# Substitutions in a minibinder against a C4-type zinc ribbon domain-containing protein

The target, a C4-type zinc ribbon domain-containing protein from Bacteroidota: MATKTKAKASETTEKEVKAAEKEVKPTESKTKKTASISERVEALANLQRVDSEIDRIITIRGELPLEVEDLEASIEGLEKKLNRLNEELKETETEISNRKNEQKDAQTAIIAYKEKQNNVRNNREFESLSKEIEYQELEIQVHDKKIKEAKAQIEFKNQEIADVAATIEGRKADLATKKAELDNIIAETEAEEEKLRVKSDKARKKLDDHLQIAYDRLRKNAKNGLAVVPVDRDSCGGCFNRIPPQKQIDIEQEKKIIACENCGRILVPHHVMEEEK

The starting 93-residue minibinder: SEIEEFEEELEELEEKLEAVMELYEEKKEENGDDDDDDEDKEDEEDIQEAKMYVREIRRLIRRGDEDDYKRIRWNLLILRFMLKKLRKKIKRR

The two are predicted to dock like this:
């Protein structure tokens, strides 16, 4: 599948290049000046260089959300933790209230049992009421112990809530700082992109219509936007397939525009793709 | 200095690239022999592109030209994006 698609692209590119080569043989006296093959190769390389810089800017701007993704997720996780802690605190406060109410009921029962105990004549009934009073007194002790434990939990939980809340505020400040840094990158890239698009428009005007069509098609179809590439270590700089030595010599001579047989990208000498400085 | 900061960040990203390459080889072996070469070829191309960014960043750092500092920062940022995306893609396999 991929091999057939790449071979088809190479054939299409060669047809477009051949159409451009036919435009190189003019009788000049009454027509626009046409560029030599070497001039066309340089124009293609320059256009690719400018457009690749634009691609870098677009990539930076499109990926900026990834810079804050982990911090945003961390804040969300901490906020969920804070919500859980607040719910647990509320549950513990409810437990304390319920146990205090049960203690009040037990105290009321003890008062009632002591009143009954004063009026009975039967030793068996007196002892039964004494056991009921003892049971209620033990229940009050259990509730006292559990209330004390719950109050200690509340104190510990309030400290944990404060710590998590402080961490959230710190992470939100870090997020705000990071977003401000990214906004500066956006502003810098917008200014640079404007300059580059002017340069790209100028470089496009140096190409005839056939080369523009080939270039645009290759740019659109390539994942990395590289329509024009050098030979790199005996290979296509775009797909990395090896290029025969004689074809490398032909590329260096700049007597015709040569496409990669595997991917269809336009192959240029390394020196025309080099940046000054 | 900024150059020292760039060098430190590049070293960090080189370590991440090595980790991605190790993960790639692990997943290639786990998925068995000879089955899905298209995904392996795509990942190999992405790894080679990341290596190209490493080489370009190192070249610019060695030059030490202050006019290149913005380009170094942008290339470091792009390399970080590439490695993050590639790691996630390979893990999902």
């Amino acid at each position: 599948m991929a091999t057939k698609t790449k071979a088809k692209a190479s054939e299409t590119t060669e047809k477009e290049v051949k159409a451009a080569e036919k435009e190189v043989k003019p009788t000049e006296s009454k027509t626009k000046k046409t560029a030599s093959i070497s001039e066309r190769v340089e124009a293609l390389a320059n256009l690719q260089r400018v457009d690749s810089e634009i691609d870098r800017i677009i990539t930076i701007r499109g990926e900026l959300p990834l810079e804050v993704e982990d911090l945003e997720a961390s804040i969300e996780g901490l906020e969920k933790k804070l919500n859980r802690l607040n719910e647990e605190l509320k549950e513990t406060e409810t437990e304390i209230s319920n146990r205090k109410n049960e203690q009040k009921d037990a105290q009321t029962a003890i008062i009632a049992y002591k009143e009954k105990q004063n009026n009975v004549r039967n030793n068996r009934e007196f002892e039964s009421l004494s056991k009921e009073i003892e049971y209620q007194e033990l229940e009050i002790q259990v509730h006292d112990k559990k209330i004390k434990e719950a109050k200690a939990q509340i104190e510990f939980k309030n400290q944990e809530i404060a710590d998590v809340a402080a961490t959230i505020e710190g992470r939100k400040a870090d997020l705000a700082t990071k977003k401000a840094e990214l906004d500066n990158i956006i502003a810098e890239t917008e200014a640079e992109e404007e300059k580059l698009r002017v340069k790209s428009d100028k470089a496009r005007k140096k190409l005839d219509d056939h080369l523009q069509i080939a270039y645009d098609r290759l740019r659109k179809n390539a994942k990395n936007g590289l329509a024009v590439v050098p030979v790199d270590r005996d290979s296509c700089g775009g797909c990395f397939n090896r290029i025969p030595p004689q074809k490398q010599i032909d590329i260096e001579q700049e007597k015709k525009i040569i496409a990669c047989e595997n991917c269809g990208r336009i192959l240029v000498p390394h020196h025309v793709m080099e940046e000054e400085k | 200095s900024e150059i020292e900061e760039f060098e430190e960040e590049l070293e960090e990203l080189e370590e991440k690239l090595e980790a991605v390459m190790e993960l790639y080889e692990e997943k290639k072996e786990e998925n068995g022999d000879d089955d899905d070469d298209d995904e392996d070829k795509e990942d190999e191309e992405d790894i080679q592109e990341a290596k190209m960014y490493v080489r370009e960043i190192r070249r610019l750092i060695r030059r030490g030209d202050e006019d290149d500092y913005k380009r170094i920062r942008w290339n470091l940022l792009i390399l970080r994006f590439m490695l993050k995306k590639l790691r996630k893609k390979i893990k999902r396999r």

The site had two parts. Binder helix 3 lay against a helical target surface, where I57 and I60 sat among charged residues such as E53, R56 and E63. Binder helix 2 faced target loops carrying K223, R233 and F240.

All structures and binding effects described here were predicted by computer, and none was measured. Each candidate was made from, and compared with, the parent sequence, meaning the best design up to that point.

## N75→H and L77→M

In binder helix 3, N75 grazed target R56 and L77 packed against target I60. Replacing them with histidine and methionine was computed to be favorable, and the candidate became the parent sequence. H75 rested against R56, while M77 kept I60 and also reached target I185. The ring and the longer, flexible methionine probably filled the interface better, though their shares could not be separated.

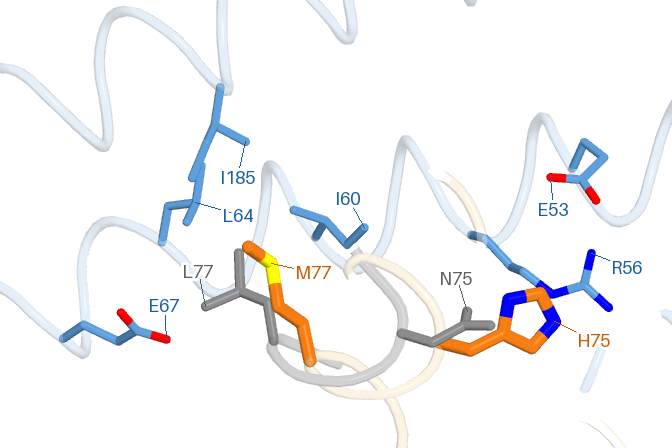
L77→M and N75→H near target R56, I60 and I185, with old side chains gray, new ones orange and target residues blue. These views use one predicted model apiece and draw its polar contacts as dashes; the discussion ignores those that don't recur across predictions.

## F6→Y, D38→E and F81→Y

Binder F6, in helix 1, had no steady target contact, D38 in helix 2 brushed the target's N-terminus, and F81 in helix 3 lay against target E63 and E67. Two added hydroxyls and a longer acid were computed to be unfavorable. The candidate could not be placed reliably on the target, leaving the cause unexplained.

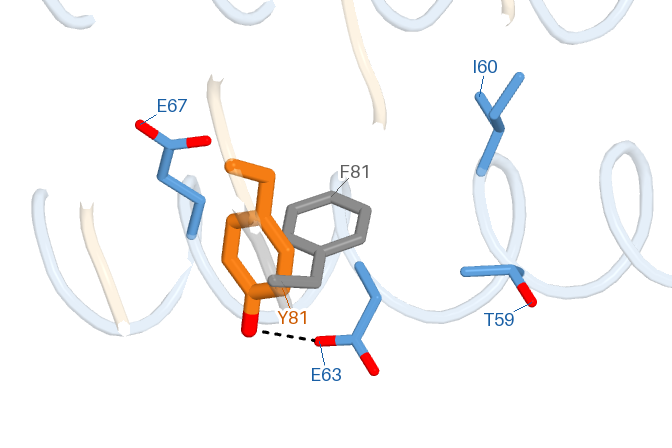
F81→Y beside target I60, E63 and E67.

## M52→Y and K70→N

Binder M52, in helix 2, packed against target F240, and K70 in helix 3 only skimmed target E188. The computed effect of this pair was strongly unfavorable, with no dependable binding pose. A rigid tyrosine may have fitted poorly where methionine could bend, and asparagine removed a positive charge near an acid.

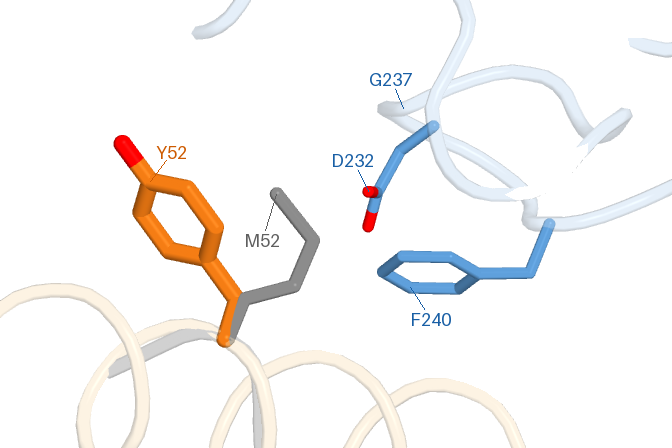
M52→Y near target D232, G237 and F240, overlaid on the parent's pose.

## H75→Q and K85→I

These helix 3 substitutions replaced the histidine resting on target R56 and the lysine that formed a salt bridge with target E63. Together they were computed to be highly unfavorable, and the pose became uncertain. Isoleucine cannot pair with a carboxylate, but losing the histidine ring may have mattered too.

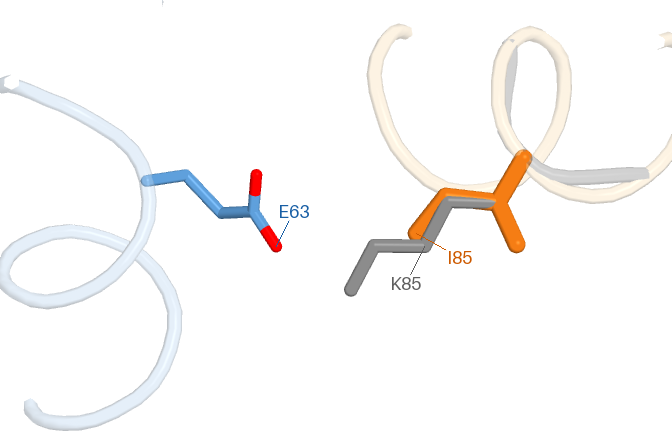
K85→I beside target E63, overlaid on the parent's pose.

## E42→A, Q48→E and K70→R

Binder E42 formed a salt bridge with target K223, Q48 lay on target F240, and K70 was at the edge of target E188. Changing all three was computed to be very unfavorable. No trustworthy complex emerged. Alanine offered K223 no polar partner, and a charge at position 48 may have been costly against an aromatic ring.

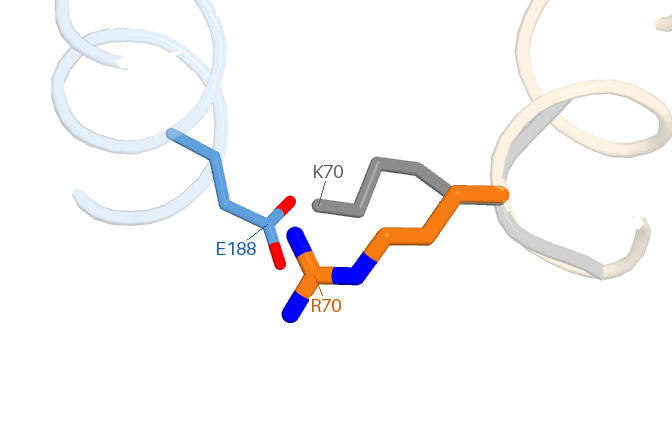
K70→R beside target E188, overlaid on the parent's pose.

## E42→D and R55→Q

In helix 2, E42 paired with target K223. Binder R55 formed a salt bridge with target D232 and lay against target R233 despite their like charges. This candidate was computed to be unfavorable. D42 preserved its salt bridge, whereas Q55 made no lasting contact, suggesting that the arginine's interactions had outweighed the repulsion.

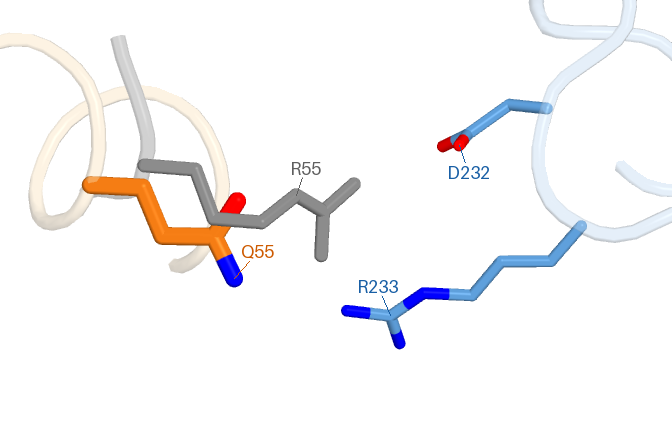
R55→Q beside target D232 and R233.

## M52→N, Y53→F and K70→N

Binder M52 rested on target F240, while Y53 and K70 made marginal contact with target R56 and E188, respectively. The three substitutions were computed to be strongly unfavorable, and gave no clear pose. Short, polar asparagine probably covered F240 poorly, although K70→N had also been part of the unfavorable M52→Y candidate.

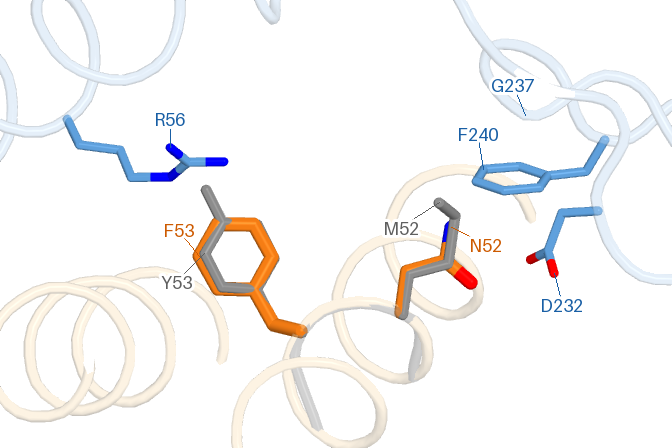
M52→N and Y53→F near target R56 and F240, overlaid on the parent's pose.

## Q48→I and F81→N

Binder Q48 packed against target F240, and F81 against target E63 and E67. The computed result of introducing isoleucine and asparagine was markedly unfavorable, with the binder's position unresolved. Removing the broad ring at position 81 and putting a branched side chain beside F240 could have disturbed both parts of the site.

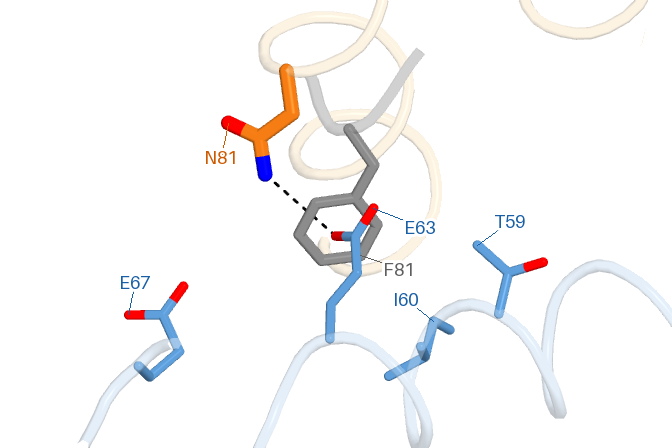
F81→N near target I60, E63 and E67.

## Q48→R and W74→I

Binder Q48 contacted target F240, while W74 in helix 3 spanned target I57, I60, T189 and E192. Their replacement was computed to be highly unfavorable, and no reliable pose remained. Isoleucine is hydrophobic but much smaller than tryptophan, so it probably left this patch underfilled. The arginine may have added to the loss.

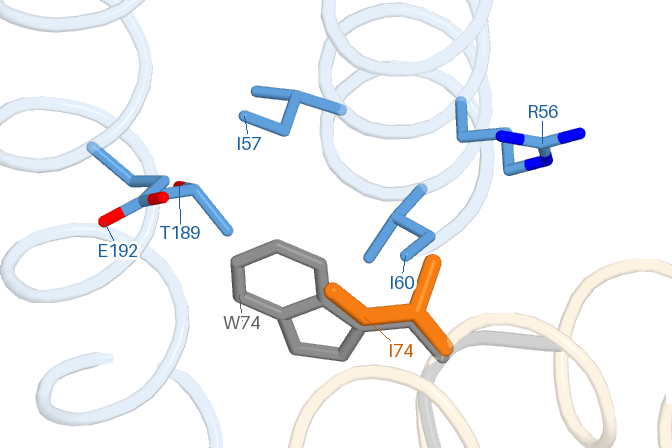
W74→I among target I57, I60, T189 and E192, overlaid on the parent's pose.

## M52→I and R63→N

In binder helix 2, M52 lay on target F240, and R63 had no persistent target contact in this parent sequence. The pair was computed to be very unfavorable, leaving the pose in doubt. Hydrophobicity alone may not have sufficed at position 52, since branched isoleucine lacks methionine's reach, though R63→N could also have contributed.

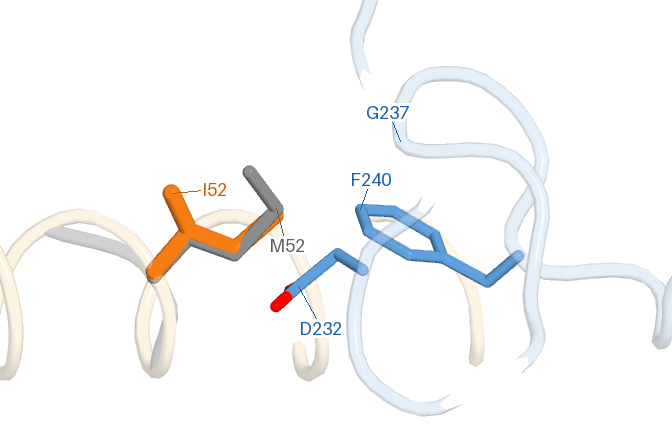
M52→I near target G237 and F240, overlaid on the parent's pose.

## E45→Y and R71→Q

Binder E45, in helix 2, formed a salt bridge with target K6 and packed against target C239 and F240. Binder R71, in helix 3, paired with target E53. Substituting both was computed to be strongly unfavorable, and no convincing complex formed. Possible causes were the lost charge pairs and a bulky ring crowding the loop.

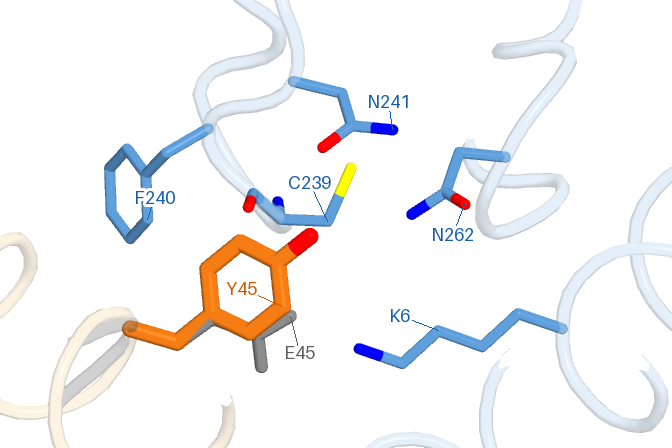
E45→Y near target K6, C239 and F240, overlaid on the parent's pose.

## E45→L and Q48→N

Binder E45 and Q48 both touched target F240, with E45 also contacting target C239 and K6. For leucine and asparagine, the computed effect was markedly unfavorable and the placement uncertain. Leucine has no side-chain group for hydrogen bonding, and asparagine may have been too short to reach F240.

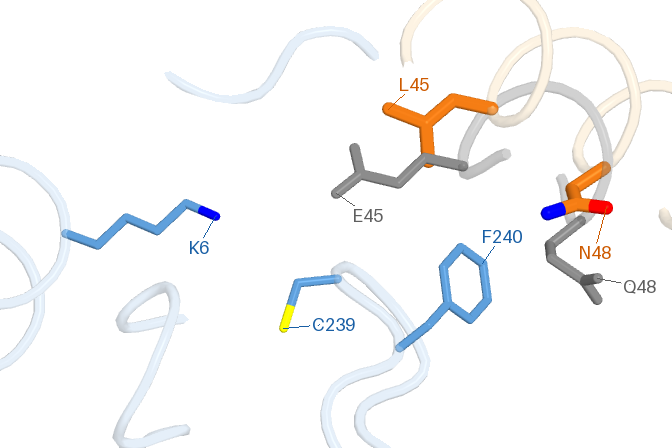
E45→L and Q48→N near target K6, C239 and F240.

## E49→M and Y53→E

In helix 2, E49 grazed target N224 and F240, and Y53 grazed target R56. Methionine and glutamate here were computed to be favorable, and were carried forward. M49 packed against target L226 and F240, and binder E53 formed a salt bridge with R56. Each new side chain appeared better matched to its neighbors, one nonpolar and one charged.

Elsewhere, binder K41 and H75 gained hydrogen bonds to target N241 and E53, respectively, and binder I78 reached target T59.

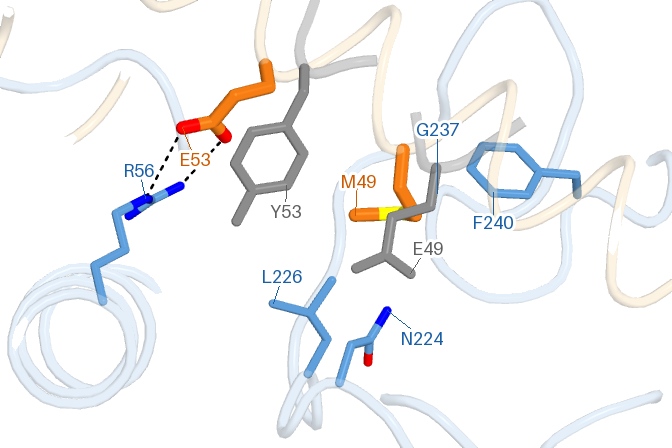
E49→M and Y53→E near target R56, L226 and F240.

## E42→Q, E53→Y and F81→Y

Binder E42 and E53 formed salt bridges with target K223 and R56, and F81 now covered target I60, E63, L64 and E67. This combination was computed to be highly unfavorable, with no credible pose. Restoring tyrosine at binder position 53 removed the recently gained charge pair, a plausible cause that could not be isolated.

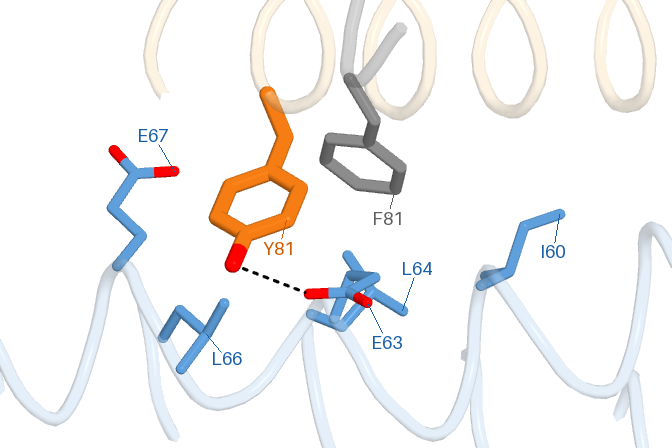
F81→Y among target I60, E63, L64 and E67.

## E42→S, I78→T and F81→Y

Binder E42 paired with target K223. In helix 3, I78 lay on target R56, T59 and I60, and F81 on target I60, E63, L64 and E67. The three hydroxyl-bearing replacements were computed to be favorable, giving a new parent sequence.

S42 hydrogen-bonded to K223, T78 kept isoleucine's partners, and Y81 gave up L64 but hydrogen-bonded to E67. Binder M52 also gained packing against target D232 and G237, and H75 a hydrogen bond to R56. Hydroxyls plausibly suited these partly polar surroundings. Since F81→Y had appeared in two unfavorable candidates, either its companions caused those losses or its effect depended on context.

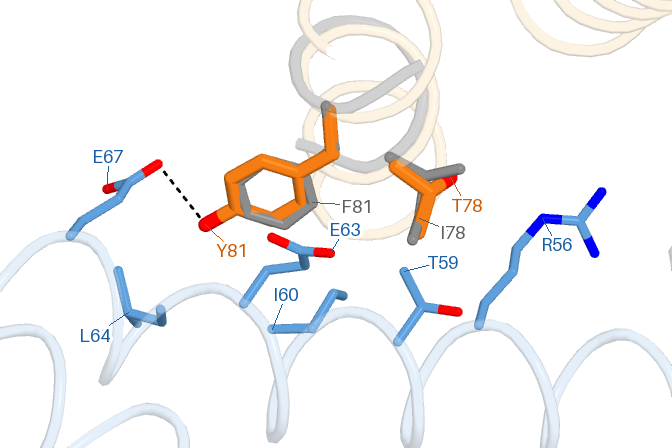
F81→Y and I78→T near target R56, T59, I60 and E67.

## E45→Q, K51→G and R73→K

Binder E45 packed against target C239 and F240, by now without its salt bridge to K6. Neither K51 in helix 2 nor R73 in helix 3 held a steady target contact. The computed effect was favorable, and all three substitutions were kept.

Q45 retained the packing and hydrogen-bonded to the backbone of C239, and K73 formed a salt bridge with target E188. Glutamine has glutamate's reach but can also donate hydrogen bonds, which may have suited the loop. G51 made no steady contact, so its role was unexplained.

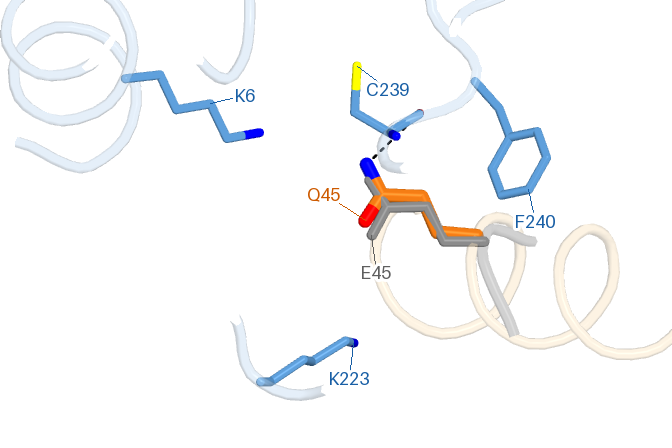
E45→Q beside target C239 and F240.

## Q45→F and R71→I

Binder Q45 held the backbone of target C239 and packed against C239 and F240, while R71 formed salt bridges with target E53 and E275. Making both hydrophobic was computed to be strongly unfavorable, and the pose could no longer be trusted. Neither new side chain could reproduce those polar interactions, which probably accounted for the loss.

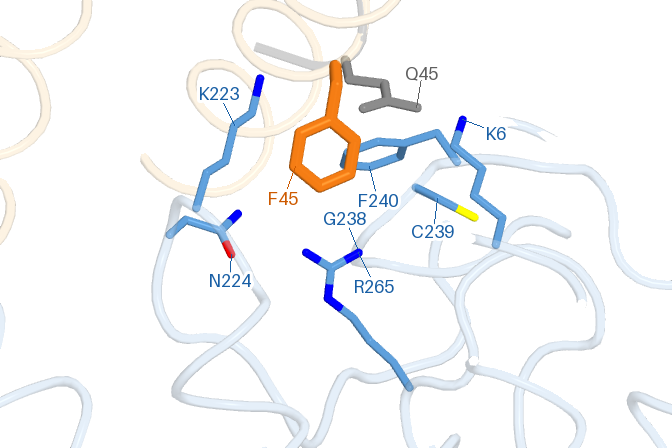
Q45→F near target C239 and F240, overlaid on the parent's pose.

## The final design and the target's preferences

The best design carried E42→S, E45→Q, E49→M, K51→G, Y53→E, R73→K, N75→H, L77→M, I78→T and F81→Y. It was computed to be far more favorable than the start, with a confidently predicted interface.

Its sequence: SEIEEFEEELEELEEKLEAVMELYEEKKEENGDDDDDDEDKSDEQDIQMAGMEVREIRRLIRRGDEDDYKRIKWHLMTLRYMLKKLRKKIKRR

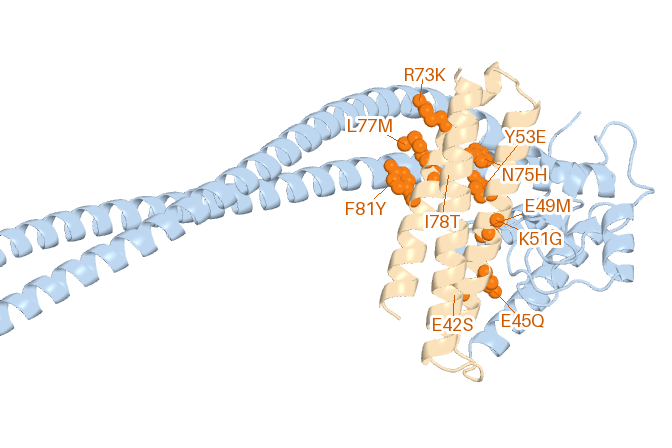
The final complex, with the target pale blue, the binder pale orange and side chains differing from the start as orange spheres.

Because substitutions always came in groups, preferences at single positions are inferences. On binder helix 2, the predictions favored flexible, unbranched side chains around target F240: glutamines at 45 and 48 and methionines at 49 and 52. They also favored polar partners for nearby charges, with binder S42 and D46 meeting target K223, binder E53 meeting R56, and binder R55 meeting D232.

On helix 3, they favored a large aromatic at 74, methionine at 77 and an aromatic at 81, all against target I60, with H75 and T78 beside target R56. The hydrogen bond from binder Y81 to target E67 was absent from the final model, so packing appeared to be its steadier role. Basic side chains at 71, 73 and 85 answered target E53 and E275, E188, and E63, respectively.

The predictions argued against shrinking the aromatics at 74 or 81, replacing Q48 or M52, putting hydrophobic side chains at 45, or removing the charges at 53, 55, 71 or 85.